The starting design is a 94-residue minibinder that sits against its target, the flagellar assembly factor FliW from Methylomagnum ishizawai, using its third and fourth helices.

Target sequence: MQALPTLAFGEQPIDPDTLIHFPEGIIGFEDCTSFKLFHEEGGEELVYWLQSADRPDLSLSVADPVRFGIHYDFALDDREAALIGLEQPEDAQILLVLYKKADQPGIHGAIGAPLVVNVKNRQALQKVLDNIESGALLNALVHAQTH

Starting binder sequence: MKYKKEFLEFLDEAIEELEDSDNPAEKEFYEYLKDLKEVLEEYEDPEELRKELVGMALKYQYLWYELIKNPRSKKIYSRYSKYYNKAMKELRNQ

Modelled complex:
Amino acid sequence: MQALPTLAFGEQPIDPDTLIHFPEGIIGFEDCTSFKLFHEEGGEELVYWLQSADRPDLSLSVADPVRFGIHYDFALDDREAALIGLEQPEDAQILLVLYKKADQPGIHGAIGAPLVVNVKNRQALQKVLDNIESGALLNALVHAQTH
Amino acid sequence: MKYKKEFLEFLDEAIEELEDSDNPAEKEFYEYLKDLKEVLEEYEDPEELRKELVGMALKYQYLWYELIKNPRSKKIYSRYSKYYNKAMKELRNQ
């Protein structure tokens, strides 16, 4: 498959009854395969939430890499494309899991393991990229963009 | 509680395997696994245990991304993930 475009995430509200399915889960939570993605009301459009339908007490923060100037140059292999039913590269939306390092200020993005969501069928996977740092600090960029 | 016994047996093996590692992420994982063993041994209430296990996994999210960067630590992480998720499933059913 050709390299996936890094497209700005659409701003359409996520229907609360709409699930995104991760057949292989997310790193750290591999048994959680169903999530709802929604925007924080009154907050910045830079952060979204993946709320596990499997574990009500689990919510992961995610962000649009385009908002941080991050553009990828990778493709899914045939197994990965088939796993999420991705027929065209343009149907893929890339998102980044956000996390904090213990007791440190700032928010990091898992830039080395982006989420790839097929917007046509809402199937997704997390792809580990071999030649990219596992994470990057995003906090200063978030403040600068919200002016 | 069969899930706890199997998990503790894995933890003993992984702790021994990582004890002398020079890899910074593996050193931190070693300490995490030792803390996890203590939590599994000390907590008796399933609900309290479940909450602690979720909190620990979230607190160390950064570590998982470091561990998957090389083959050895990735294999150990994958084994850990299997036992962790089995424990979480069993605790959810109590």

All structures and outcomes here come from prediction, and none has been measured.

Helix 3 supplies most of the nonpolar contact. Its Ala57, Leu58 and Gln61 gather around the target's Phe29, while its Tyr65 lies among the target's Ile27, Tyr99, Ala110 and Ala113 and hydrogen bonds to the target's Gln126. Helix 4 is more polar and follows the target loop from Gly28 to Asp31. Each step mutates the current lead, the best design so far, and is compared with it.

## Step 1: Y77I

What happens when Tyr77, on the binder's helix 4, becomes isoleucine? Y77I is predicted to weaken binding greatly. The tyrosine rests against the target's Glu30 and hydrogen bonds both to that residue and to the backbone of the target's Gly28. Isoleucine is shorter and has no hydroxyl to make such bonds. The mutant cannot be placed reliably on the target, so its contacts are unknown, but the tyrosine appears to be an anchor and stays.

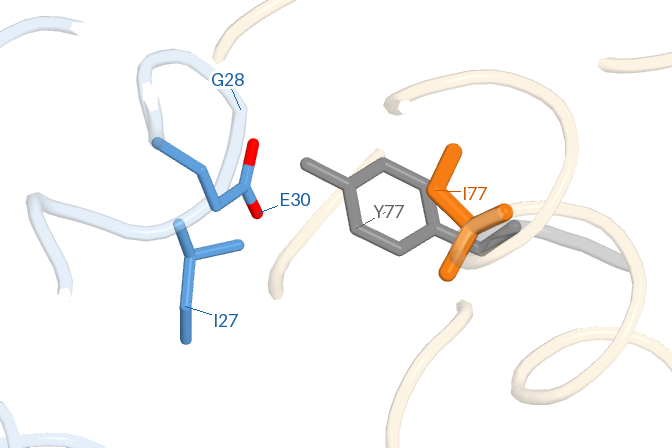
Y77I beside the target's Ile27, Gly28 and Glu30, with the old side chain in gray, the new one in orange and target residues in blue. Dashes in these pictures mark polar contacts in a single prediction; the text goes by what most predictions agree on, which may be fewer bonds.

## Step 2: Y62V and Y77D

Can the binder trade two tyrosines for smaller residues, valine on helix 3 and aspartate on helix 4? The pair comes out far behind in the prediction, again without a dependable placement. Tyr62 ordinarily leans on the target's Tyr99 and Lys101, which valine may be too short to reach. Aspartate at 77 would bring a negative charge toward the target's Glu30. Losing Tyr77 could be explanation enough, so this says little about position 62.

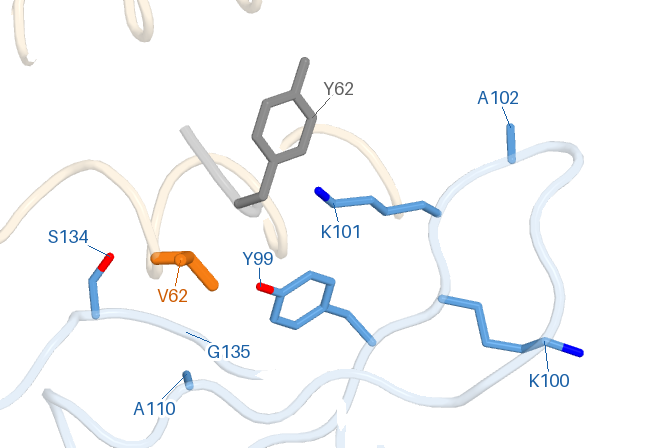
Y62V with the target's Tyr99, Lys101 and neighboring residues.

## Step 3: K69L

Does a nonpolar leucine serve better than lysine at position 69 of helix 3? K69L ranks worse. The lysine only grazes the target's Ser134, whereas leucine settles against it. The target's Ile27 also loses contact with the binder's Ile68 and gains it with the binder's Trp64. These shifts do not clearly explain the decline, though a flexible, charged side chain may suit this polar loop better. Lys69 is kept.

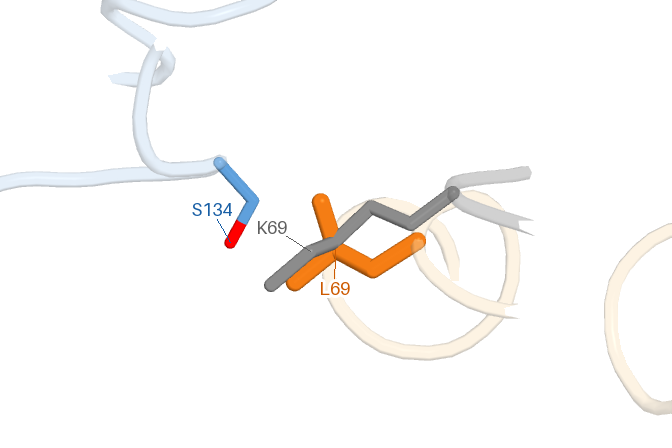
K69L next to the target's Ser134.

## Step 4: Y84K

What if Tyr84, on the binder's helix 4, becomes lysine? Y84K is predicted to strengthen binding by a large margin. The tyrosine makes only glancing contact with the target's Gly28 and Arg55, while the lysine hydrogen bonds to the Gly28 backbone. Its long, flexible chain can carry an amino group to a backbone carbonyl, and its positive charge probably suits a loop that also holds the target's Glu30 and Asp31. This design becomes the current lead.

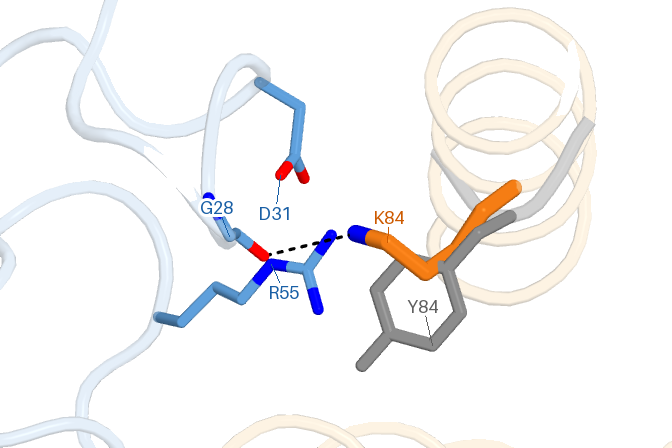
Y84K among the target's Gly28, Asp31 and Arg55.

## Step 5: E66Y and S81D

How does the binder fare with tyrosine at 66 on helix 3 and aspartate at 81 on helix 4? Together they are predicted to diminish binding sharply. Glu66 hydrogen bonds to the target's Ser134, whereas the tyrosine just lies against it, although the backbone of the binder's Tyr65 picks up a bond there. Ser81 hydrogen bonds to the target's Glu30, and aspartate replaces that bond with two negative charges side by side. The binder's Gln61 and Tyr77 also lose some packing. Repulsion is a plausible cause, but the two mutations cannot be separated, and both are dropped.

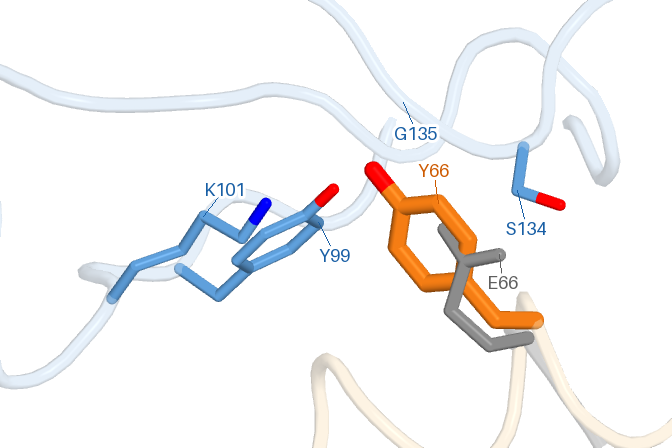
E66Y near the target's Tyr99, Lys101, Ser134 and Gly135.

## Step 6: V54W

Is there anything to gain from replacing Val54, on the binder's helix 3, with a bulky tryptophan? V54W leaves predicted binding about the same. Valine touches only the target's Leu58. Tryptophan spreads across the target's Phe29, Cys32, Arg55, Asp57 and Leu58 and hydrogen bonds to Asp57. Elsewhere some contacts form, but the binder's Ala57 leaves the target's Phe29, its Gln61 leaves the target's Tyr99, and its Glu66 loses the bond to the target's Ser134. Gains and losses seem to cancel, and the current lead stands.

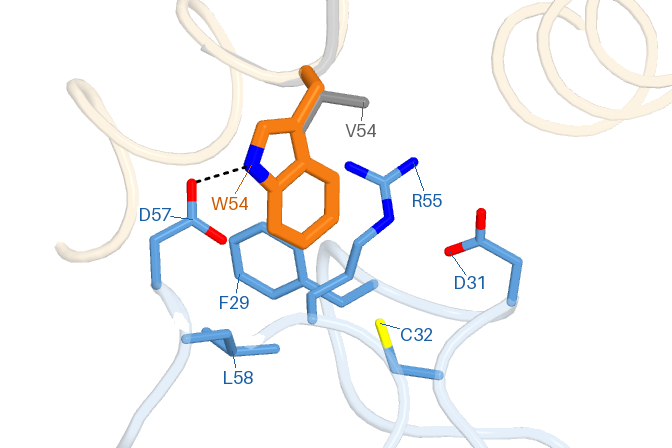
V54W with the target's Phe29, Cys32, Arg55, Asp57 and Leu58, shown with the old binder overlaid on the new pose.

## Step 7: V54T

And what of threonine at the same position? V54T comes out ahead in the prediction. Threonine has nearly the shape of valine, with a hydroxyl in place of one methyl. It keeps the contact with the target's Leu58, adds one with the target's Asp57 and hydrogen bonds to the target's Arg55. On helix 4, the binder's Lys84 now forms salt bridges with the target's Glu30 and Asp31, and the binder's Asn85 bonds to the Asp31 backbone. A small polar group seems to fit without displacing its neighbors, and Thr54 joins Lys84 in the current lead.

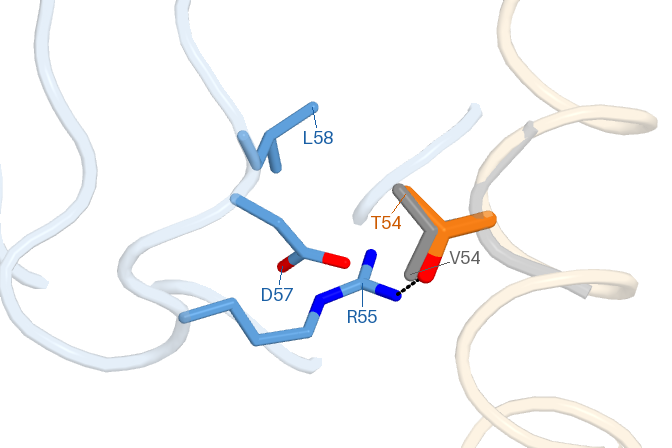
V54T against the target's Arg55, Asp57 and Leu58.

## Step 8: W64Y and N85Q

Do two conservative mutations, one on each contacting helix, make a difference? W64Y with N85Q is predicted to weaken binding. Tyrosine covers the target's Gly28 as the tryptophan does. Glutamine still touches the target's Glu30 and Asp31, but lacks the asparagine's hydrogen bond to the Asp31 backbone, and the binder's Lys84 loses its salt bridges. One extra methylene may be enough to upset this polar network, though the smaller ring at 64 could also contribute. Neither is retained.

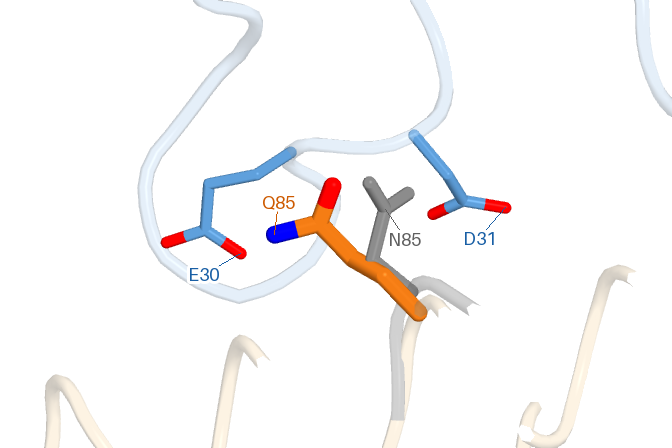
N85Q beside the target's Glu30 and Asp31.

## Step 9: Y77M and R92Q

What follows from methionine at 77 and glutamine at 92, both on the binder's helix 4? The combination ranks worse. Methionine merely brushes the target's Ile27 and Gly28, making none of the tyrosine's hydrogen bonds. Arg92 lies close to the target's similarly charged Arg55, but in the current lead it also forms a salt bridge with the target's Asp31. Glutamine gives up both relationships for a bond to the backbone of the target's Asp54. The binder's Lys84 also parts from the target's Glu30. The result fits a need for Tyr77 without isolating it.

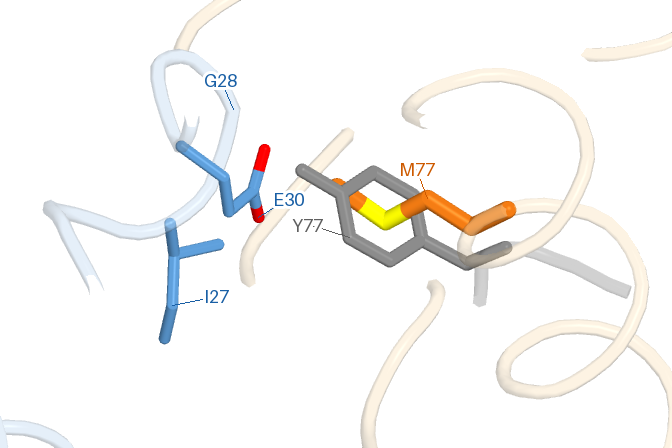
Y77M near the target's Ile27, Gly28 and Glu30.

## Step 10: Y65L and Y77F

Can purely nonpolar residues stand in for the binder's Tyr65 and Tyr77? Leucine and phenylalanine together are predicted to diminish binding severely. Leu65 still meets the target's Ile27, Ala110 and Ala113, but no longer reaches its Tyr99 or bonds to its Gln126. Phe77 lies against the target's Ile27, without the tyrosine's bonds to Gly28 and Glu30. The binder's Ser81, Lys84 and Arg92 also lose polar links to that acidic loop. The hydroxyls probably matter, though the share of each mutation is unknown, and both tyrosines remain.

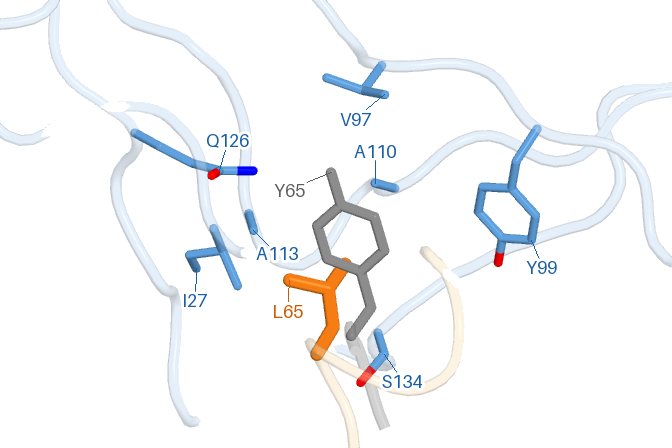
Y65L amid the target's Ile27, Tyr99, Ala110, Ala113 and Gln126.

## Step 11: Q61Y and K84V

How does tyrosine at 61 on helix 3 combine with valine at 84 on helix 4? This variant falls behind in the prediction. Tyr61 keeps the glutamine's contacts with the target's Phe29 and Tyr99, adds the target's Val97 and hydrogen bonds to its Gln126. However, the binder's Tyr65 loses its own hold on Tyr99 and Gln126, as though the rings compete. Valine only skims the target's Arg55 and forfeits the lysine's hydrogen bond and salt bridges. Either change could be costly, and neither is carried forward.

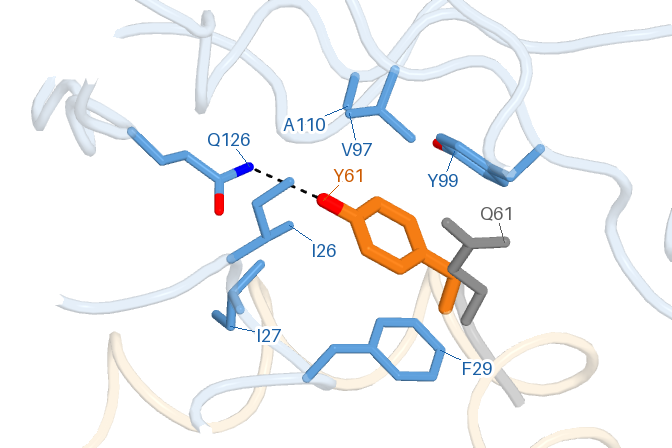
Q61Y with the target's Phe29, Val97, Tyr99, Gln126 and nearby residues.

## Step 12: R50S and I68V

What comes of shortening two side chains on the binder's helix 3? R50S with I68V is predicted to boost binding. Serine gives up the arginine's salt bridge with the target's Asp57 and hardly contacts the target. Valine touches the target's Ile27 and Val128, just as isoleucine does. The binder's Thr54 gains packing against the target's Arg55, and its Tyr65 against the target's Val97, while its Lys84 loses the bridge to the target's Glu30. The helix may settle more comfortably, but the contacts offer no clear explanation. Both mutations enter the current lead, with neither credited alone.

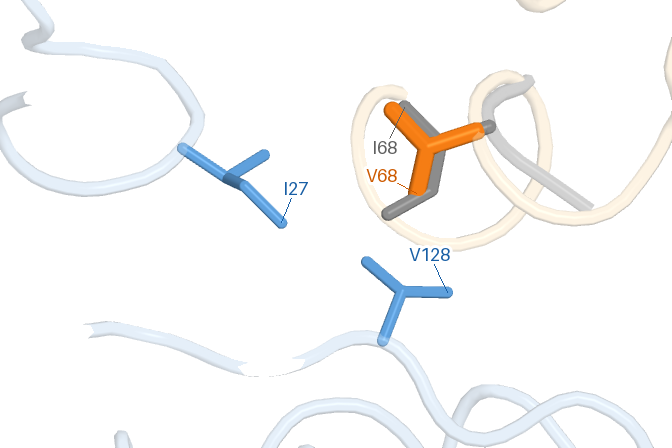
I68V against the target's Ile27 and Val128.

## Step 13: A57L and K74R

Does the binder respond to leucine at 57 on helix 3 and arginine at 74 on helix 4? The predicted ranking is essentially unchanged. Leucine meets the target's Phe29, as alanine already does. Lys74 has no consistent partner, and arginine only just reaches the target's Val128. The binder's Lys84 regains its bridge to the target's Glu30, while its Thr54 slips off the target's Leu58. The added bulk appears to buy little, and the current lead is kept.

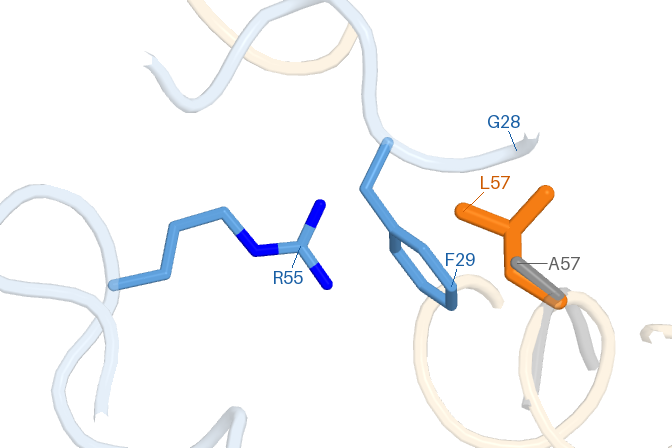
A57L near the target's Gly28, Phe29 and Arg55.

## Step 14: Y62D and S81N

What about aspartate at 62 on helix 3, paired with asparagine at 81 on helix 4? Predicted binding holds roughly level. Aspartate keeps the tyrosine's partners, hydrogen bonding to the target's Tyr99 and forming a salt bridge with its Lys101. Asparagine preserves the serine's hydrogen bond to the target's Glu30. The binder's Lys84 swaps its bond to the target's Gly28 for a bridge to Glu30, and the binder's Thr54 and Tyr65 lose the packing gained in step 12. The new residues seem compatible with their surroundings, but are not adopted.

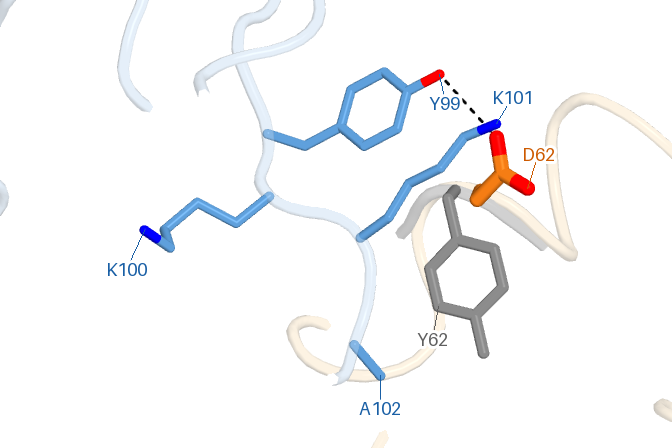
Y62D alongside the target's Tyr99, Lys100, Lys101 and Ala102.

## Step 15: S50Q

Would a longer neutral side chain matter at position 50 of the binder's helix 3? S50Q makes no appreciable difference to predicted binding. Serine lies at the fringe of the target's Arg55 and Asp57, and glutamine only grazes Arg55. Neither engages the target firmly, which probably explains the tie, and Ser50 stays.

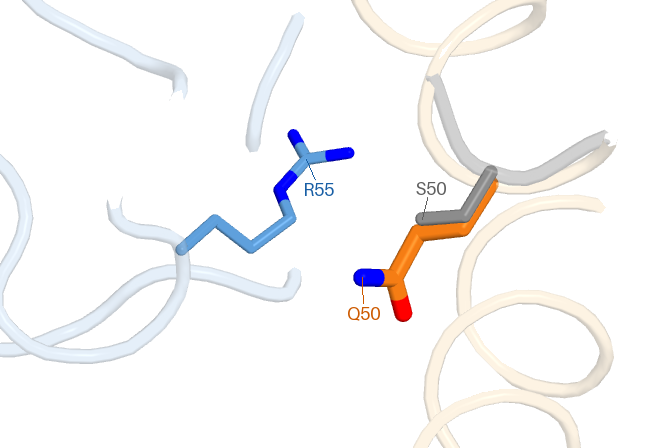
S50Q near the target's Arg55.

## Step 16: K89R

Does it matter which positive residue occupies position 89 of the binder's helix 4? K89R ranks about level with the current lead. Lysine and arginine both rest against the target's Asp31 without a salt bridge. With charge and contact preserved, the two seem interchangeable, and Lys89 remains.

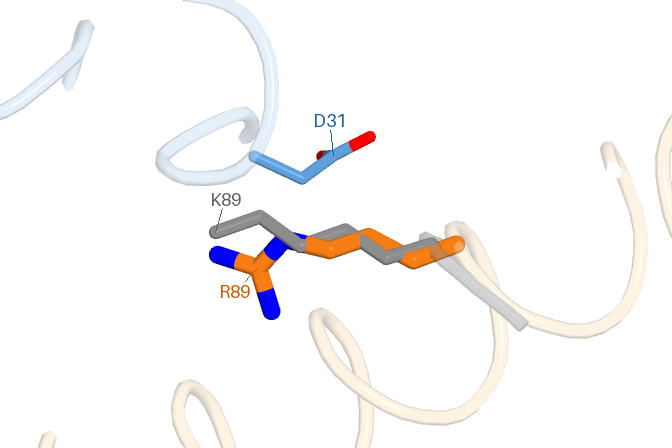
K89R beside the target's Asp31.

## What the predictions favor

The best design overall is the one from step 12, carrying R50S, V54T, I68V and Y84K. It ranks far better than the starting design, and its interface is predicted with confidence.

Final binder sequence: MKYKKEFLEFLDEAIEELEDSDNPAEKEFYEYLKDLKEVLEEYEDPEELSKELTGMALKYQYLWYELVKNPRSKKIYSRYSKYKNKAMKELRNQ

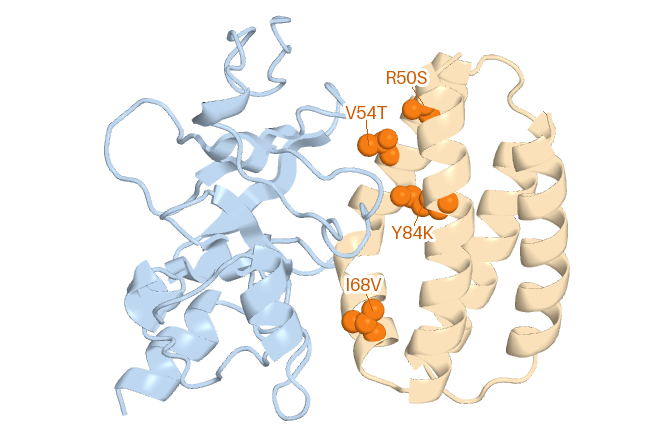
The whole final complex, with the target in pale blue, the binder in pale orange and side chains that differ from the start as orange spheres.

On the binder's helix 3, the predictions favor close packing supported by hydrogen bonds. Ala57, Leu58 and Gln61 cover the target's Phe29, and Trp64 covers its Gly28. The binder's Tyr65 fills the patch around the target's Ile27, Val97 and Tyr99 while bonding to its Gln126. Position 54 does best with a small, polar threonine, valine suffices at 68, and position 62 appears to accept tyrosine or aspartate. Polar residues are favored at 66 and 69: in the final model, Glu66 bonds to the target's Ser134, and Lys69 to the backbone of the target's Leu129, Asp130 and Ile132.

On helix 4, the predictions favor hydrogen bond donors and positive charge facing the target's loop from Gly28 to Asp31. The best evidence is for tyrosine at 77 and lysine at 84, each tested by a single mutation. They are supported by a neutral donor at 81, asparagine at 85 and arginine at 92.

The predictions argue against replacing the binder's Tyr77 and, less directly, against stripping the hydroxyl from its Tyr65 or placing an acid beside the target's Glu30. They also give no reward for bulk that adds contacts in one place while costing them in another.